Student: The target is a glyoxalase from Mycobacteriales, possibly a single domain of it: MKLSRITIYTPAPVLQYAADSYAALLGAASVTGEDERGQLVEVTDADGFTIELRPVQLGPSEAITVTRLEFRGPDAEAAAERLHDETGGVQRHLYGGHWDTISGNTVRMIGPGQDVDPVERTRISAAIRRGELEQELERMNKSTR

The starting minibinder is: SEMIYRQLYRAAEKFLISLKKEHPRRTDDQSLFEFGYAYGLDLTEDVDVDKERVKEVVREVIKKIN

In silico complex, binder last:
């Protein structure tokens, strides 16, 4: 069983920004279209996985749904570079790899060997519970490659 | 503890200030909130936090930097 499609309902004013960001992430072109439900944008990677964006109108007080999409594989570093070129928002992640946000959703890009091991992940989370989040961010930022 | 929310405030402030400088397309309050809230939830994914408190932290940061 494989995931083939995700539909992301996207605030209409940022639809094209989100489409451009997902296109950069997946290394693919966005395709704008229309069906019985109205406008959509599709981004399909080389393996046939499709991110479908559909515009919605959100009121000022409406809740933001946060979804985390985690991408793993040998392309993850290149994907992070493409996304950063588009958004400028790609960051290193405390638990390894890189991440950004696209219209309220988190995207993680984790290349081979980039995961922080389970012992270190547990240490970091314990430090955060003790109120040491800023120290952990500084340690990550000062680390050498 | 209350300390985690103070730390989130400082971390979110640094993050959103940097985001504003580098991405003019992300500078409206709604975009800053979406990025800040996602950032706060992602940083605390292994920690039990009050998500409404995280939203409040992000809102206060946006008031300060805008």
């Amino acid at each position: 069983m494989k995931l083939s499609r995700i539909t992301i309902y996207t605030p209409a004013p940022v639809l094209q920004y989100a489409a451009d960001s997902y296109a950069a992430l997946l290394g693919a072109a966005s395709v704008t279209g229309e069906d019985e439900r109205g406008q959509l944008v599709e981004v399909t990677d080389a393996d046939g996985f499709t991110i479908e964006l559909r515009p919605v109108q959100l009121g000022p007080s409406e809740a933001i749904t946060v979804t985390r999409l985690e991408f793993r594989g040998p392309d993850a570093e290149a994907a992070a570079e493409r996304l950063h070129d588009e958004t400028g928002g790609v960051q290193r992640h405390l638990y390894g790899g890189h991440w950004d946000t696209i219209s309220g959703n988190t995207v993680r890009m984790i290349g081979p060997g980039q995961d922080v091991d389970p012992v270190e992940r547990t240490r970091i989370s314990a430090a955060i519970r003790r109120g040491e989040l800023e120290q952990e961010l500084e340690r990550m930022n000062k680390s050498t490659r | 503890s209350e300390m985690i929310y103070r730390q989130l405030y400082r971390a979110a402030e640094k993050f959103l200030i940097s985001l504003k400088k580098e991405h003019p397309r992300r500078t409206d309050d709604q975009s800053l909130f979406e990025f800040g809230y996602a950032y706060g939830l992602d940083l605390t994914e292994d920690v039990d936090v009050d998500k409404e408190r995280v939203k409040e932290v992000v809102r206060e940061v946006i008031k300060k930097i805008n």

How does it sit?

Tutor: Every structure and binding effect here is computed, not measured. The binder's first helix lays I4, Q7 and L8 along target I128, G131 and L133, while its R10 and K14 form salt bridges with target E134. Its second helix covers target I64, V66, W99 and T101. The loop between them meets target T87 to G89, and the loop after helix 2 offers acidic side chains to target R68 and R121. The best design so far is always the template for the next variant.

Student: Binder loop residue H23 hydrogen-bonds to the backbone of target T87, G88 and G89, and F35 in helix 2 rests on target T101. Could H23N/F35P give a tighter hold?

Tutor: No, a looser hold is predicted, with no reliable placement on the target. Proline may disrupt helix 2, though this variant cannot separate the mutations.

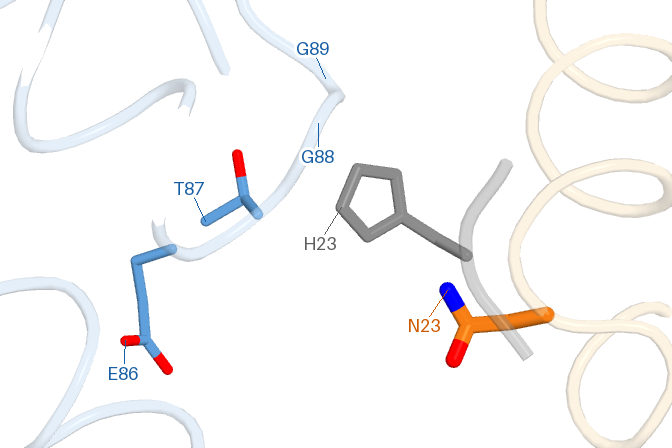
H23N overlaid on the template's pose near target E86 to G89, with the old side chain gray, the new orange and target residues blue. The close-ups each come from a single predicted structure, whose polar contacts are dashed; only those that persist from model to model count as bonds in the text.

Student: A11 in helix 1 only grazes target L133 and L137. Is it true that A11G would impair recognition?

Tutor: True, predicted recognition is impaired, and the binder's position becomes uncertain. Glycine makes a backbone more flexible, which probably unsettles the helix.

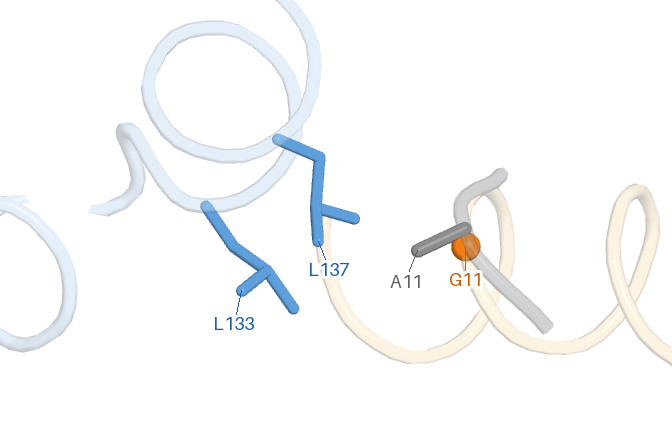
A11G beside target L133 and L137.

Student: F33 in helix 2 lies against target I64. Judge F33L: does binding drop?

Tutor: No, predicted binding holds steady. Leucine still meets target I64, so a smaller hydrophobic side chain seems sufficient. The template keeps F33.

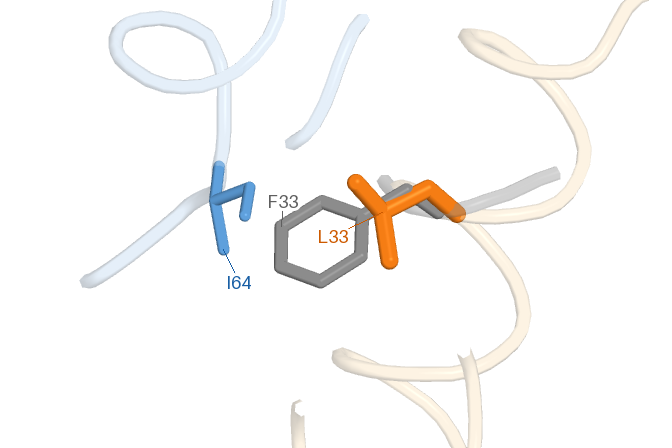
F33L next to target I64.

Student: Its neighbor E34 touches target I64 and G104. Could E34Y tighten the hold?

Tutor: No, the modelled hold is looser. No dependable pose emerges, so it is only a guess that the ring is too bulky here.

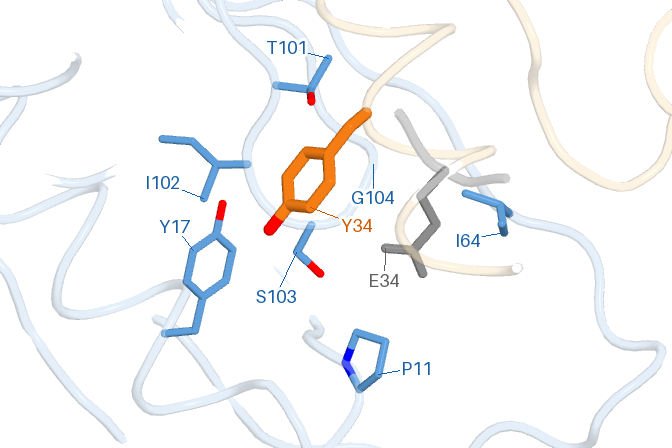
E34Y overlaid on the template's pose near target I64, T101 and G104.

Student: F35 contacts target T101, while I62 in binder helix 3 has no lasting target contact. Would F35A/I62V impair recognition?

Tutor: It would not; predicted recognition improves greatly, and this becomes the template. A35 only brushes target T101, while binder Q7 gains packing with target E134, and binder Q30 with target P60. These small changes hardly explain the gain, and neither mutation can be credited alone.

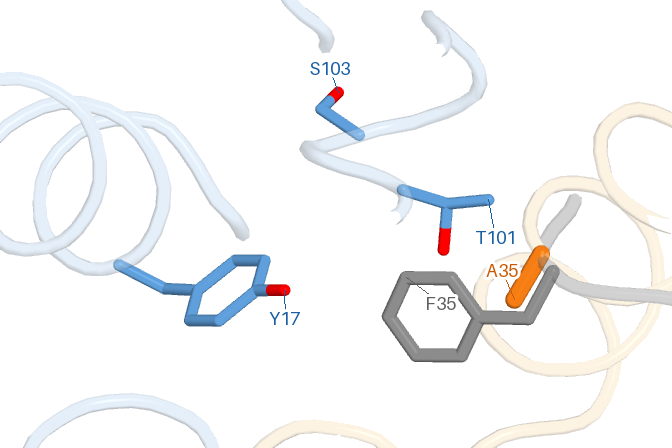
F35A with target Y17, T101 and S103.

Student: A38 in helix 2 also sits on target T101. Does binding drop with A38R?

Tutor: Yes, predicted binding drops sharply. Arginine reaches target V66 and hydrogen-bonds to target T106, but binder Q7 and L8 lose target L133. The long side chain may lever helix 1 out of place, so new local contacts need not mean a better interface.

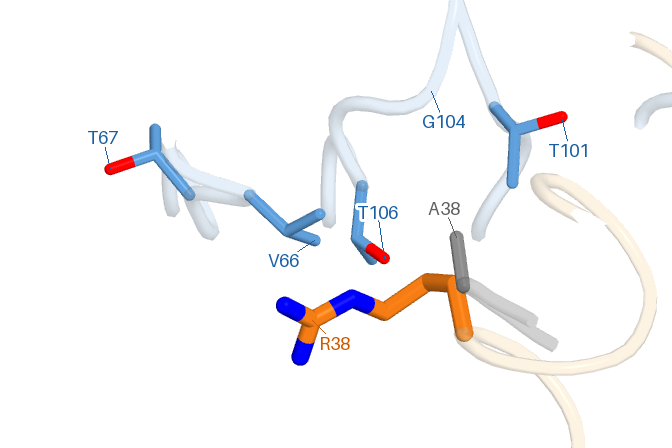
A38R among target V66, T101 and T106.

Student: Binder H23 now rests on target T87 and G88 and bonds to their backbone. Could H23K give a tighter hold?

Tutor: No, the computed hold stays similar, and the template is unchanged. Lysine keeps that packing and bonds to the backbone of target D85 instead, apparently an even trade.

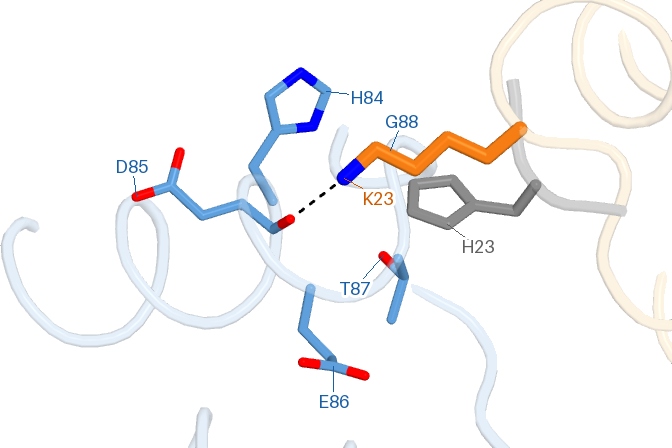
H23K beside target D85, T87 and G88.

Student: Suppose I say that H23N alone, replacing that same histidine, would impair recognition. True?

Tutor: Not true; recognition is predicted to improve, and N23 joins the template. Asparagine hydrogen-bonds to the backbone of target T87. A compact polar group may suit this turn, though the contacts show no obvious gain. The result also points to proline as the likelier problem in H23N/F35P.

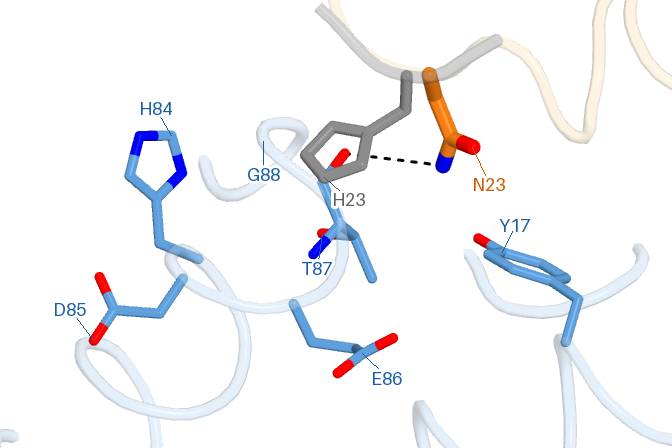
H23N near target Y17 and H84 to G88.

Student: Q7 in helix 1 lies against target G131, L133 and E134, hydrogen-bonding to L133 and E134. Judge Q7W: does binding drop?

Tutor: Yes, it drops in the prediction. Tryptophan covers target I128, G131 and L133 but makes none of those bonds, and binder R10 loses its salt bridge to target E134. This stretch of target backbone seems to prefer a partner like glutamine, which both donates and accepts hydrogen bonds.

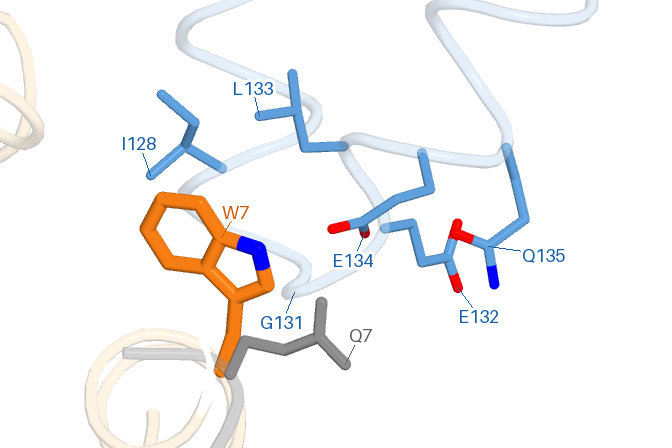
Q7W with target I128, G131, L133 and E134.

Student: L43 in helix 2 leans on target L133. Could L43Y strengthen the hold?

Tutor: No, a far looser hold is expected. Tyrosine adds contact with target H93, L94 and W99, yet binder M3 loses target G131, and binder Q7 loses contacts with target E134. Accommodating the larger ring probably disturbs helix 1.

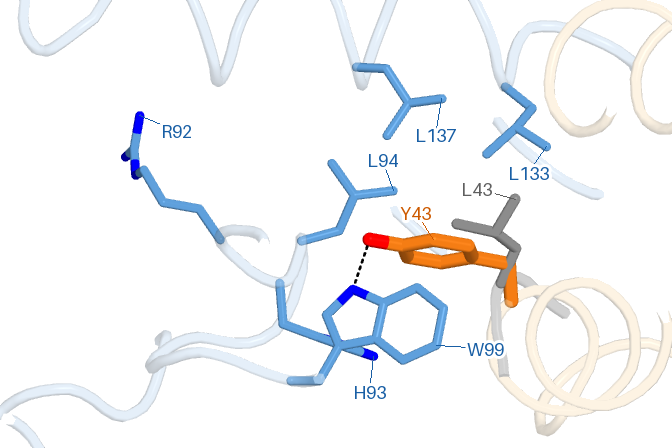
L43Y among target H93, L94, W99 and L133.

Student: Binder Q7 bonds to target L133 and E134, binder E34 skims target I64, S103 and G104, and binder A38 meets target T101. Would Q7H/E34H/A38Y impair recognition?

Tutor: Yes, predicted recognition is severely impaired, and no trustworthy pose remains. Crowding at binder position 38 would agree with A38R, but any of these mutations could contribute.

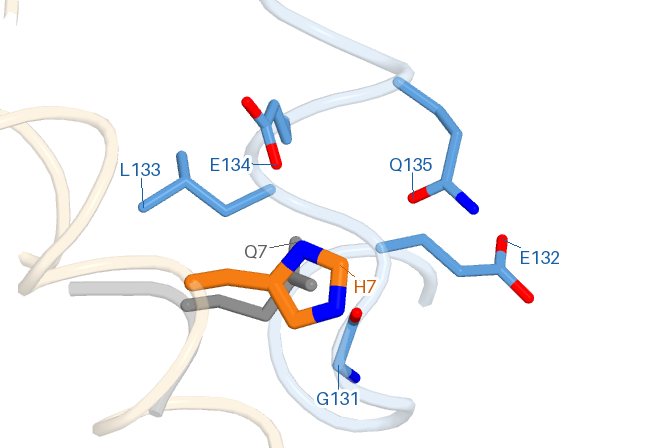
Q7H beside target G131 to Q135.

Student: G40 in helix 2 makes no consistent contact with the target. Does binding drop with G40L?

Tutor: No, predicted binding climbs, and L40 is carried forward. Leucine has no steady target contact either, but the pose shifts, and binder Q7 trades its bonds to target E134 for the backbone of target I128 and E132. Leucine favors helices more than glycine does, so it may steady the binder's own fold.

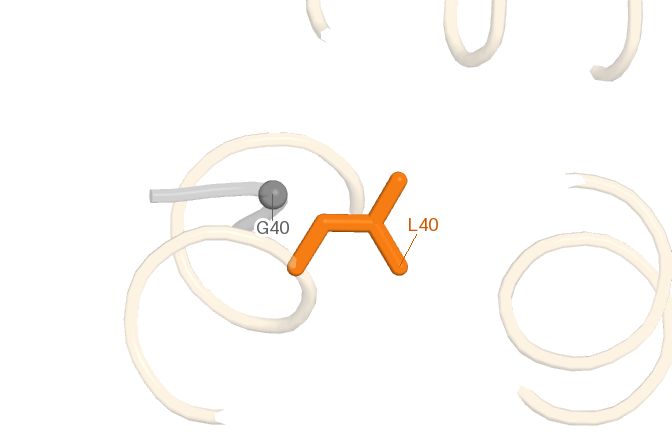
G40L, with no target residue close enough to draw.

Student: Binder N23 now bonds to target G88 and Q91, binder A35 lightly touches target W99 and T101, and I65 in helix 3 has no stable target contact. Could N23K/A35F/I65V tighten the hold?

Tutor: Yes, a tighter hold is predicted, making this the template. K23 lies against target G89 and Q91 and bonds to the backbone of target V90. The restored F35 spreads over target G89, W99, D100 and T101, more than it reached at the start. The ring may fit the shifted pose better, but no single mutation is isolated here.

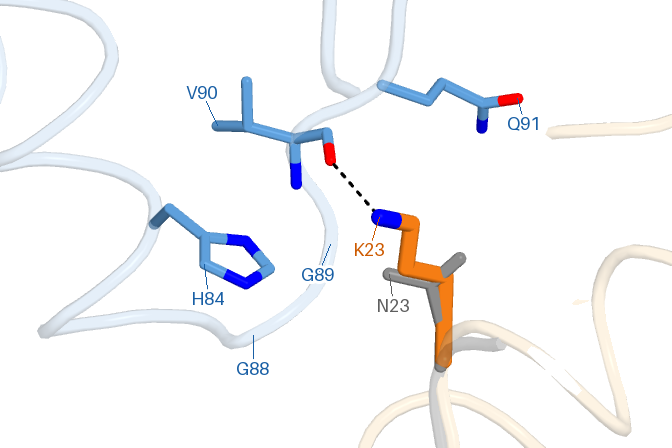
N23K near target G89, V90 and Q91.

Student: Take that F35, spanning target G89 and W99 to T101. F35L would impair recognition: true?

Tutor: True, according to the prediction. Leucine keeps target W99, D100 and T101 but misses G89, while binder K23 loses target Q91 and binder R26 loses target T87. In this template, the ring seems to help seat the neighboring loop.

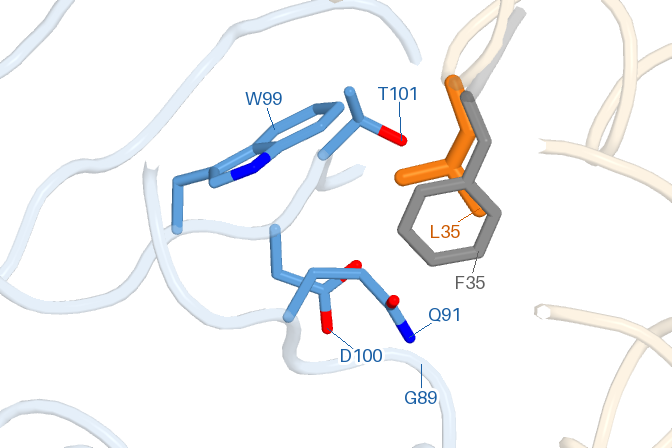
F35L with target G89, W99, D100 and T101.

Student: D46, in the loop after helix 2, bonds through its backbone to target R129. Judge D46E: does binding drop?

Tutor: No, computed binding holds steady, and D46 stays. Glutamate preserves the charge and the backbone bond, touches target R121 and hydrogen-bonds to target S125. Those additions may only offset the cost of ordering a longer side chain.

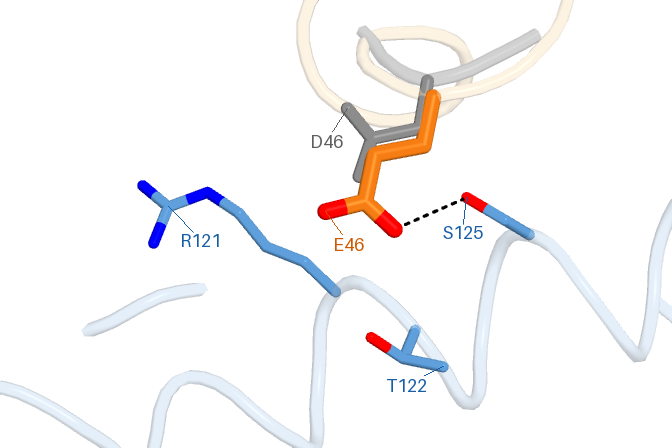
D46E beside target R121, T122 and S125.

Student: K14 in helix 1 forms salt bridges with target E134 and E138. Could K14H give a tighter hold?

Tutor: No, the predicted hold is far looser. Histidine keeps no steady target contact, the pose moves, and binder K23 loses target G89 and V90. Being shorter and mostly uncharged, histidine probably cannot anchor the helix to these glutamates.

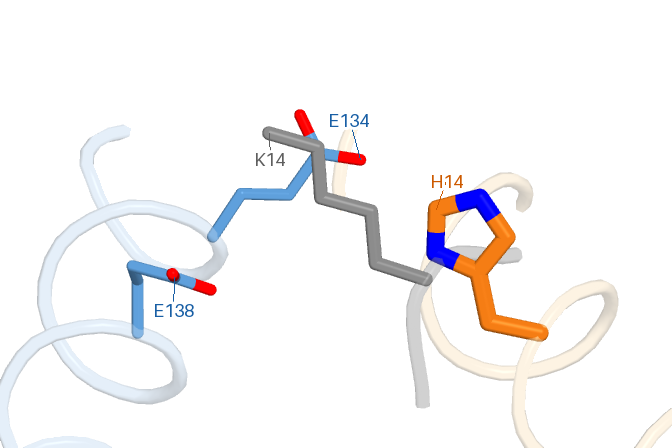
K14H near target E134 and E138.

Student: Binder R10, a helical turn away, also pairs with target E134. Would R10K impair recognition?

Tutor: No, predicted recognition stays steady, and the template retains R10. Lysine only grazes target E134, suggesting that this salt bridge is dispensable, at least while a positive charge remains nearby.

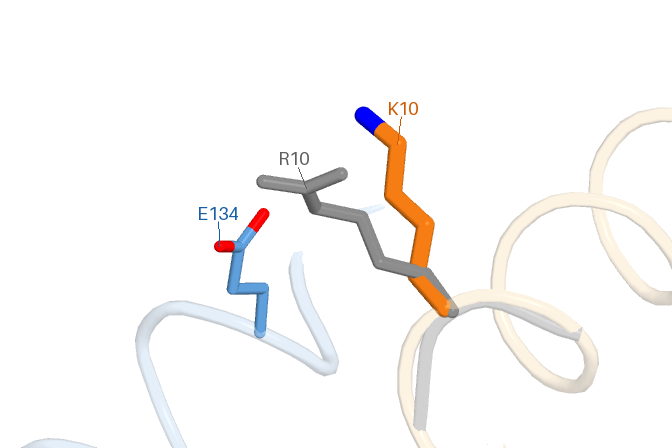
R10K next to target E134.

Student: Which design comes out best overall?

Tutor: The one carrying H23K/G40L/I62V/I65V, with F35 restored. It is predicted to bind far better than the start, with a confidently modelled interface. Its sequence is: SEMIYRQLYRAAEKFLISLKKEKPRRTDDQSLFEFGYAYLLDLTEDVDVDKERVKEVVREVVKKVN

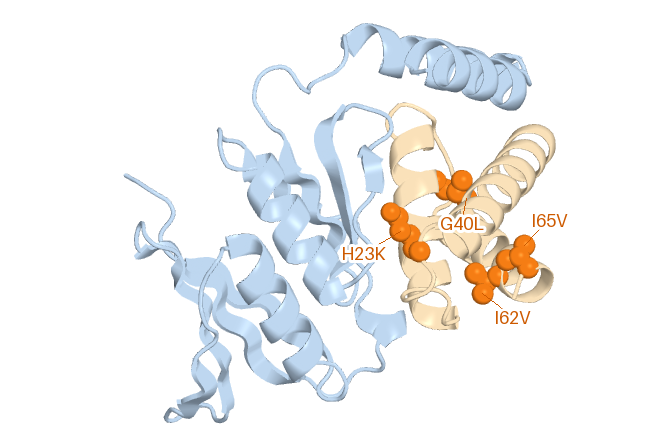
The final complex, with the target pale blue, the binder pale orange and side chains that differ from the start as orange spheres.

Student: So what does this target want from a binder?

Tutor: On helix 1, the predictions favor a long positive side chain at 14 for target E134 and E138, and hydrogen-bonding glutamine at 7 for the backbone around target I128 to L133. In the following loop, they favor asparagine or lysine at 23, depending on the surrounding sequence, facing the backbone of target T87 to V90.

On helix 2, they favor phenylalanine over leucine at 35 against target G89 and W99 in the final pose, although alanine serves in an earlier template. Leucine beats glycine at 40, even without target contact. Binder D42 and E45 pair with target R68 and R121, though no variant tests them, and positions 10, 33 and 46 tolerate conservative changes.

The predictions argue against glycine at 11, probably proline at 35, and bulky replacements at 7, 34, 38 and 43. Extra contact from a large side chain can cost more elsewhere in the interface than it gains.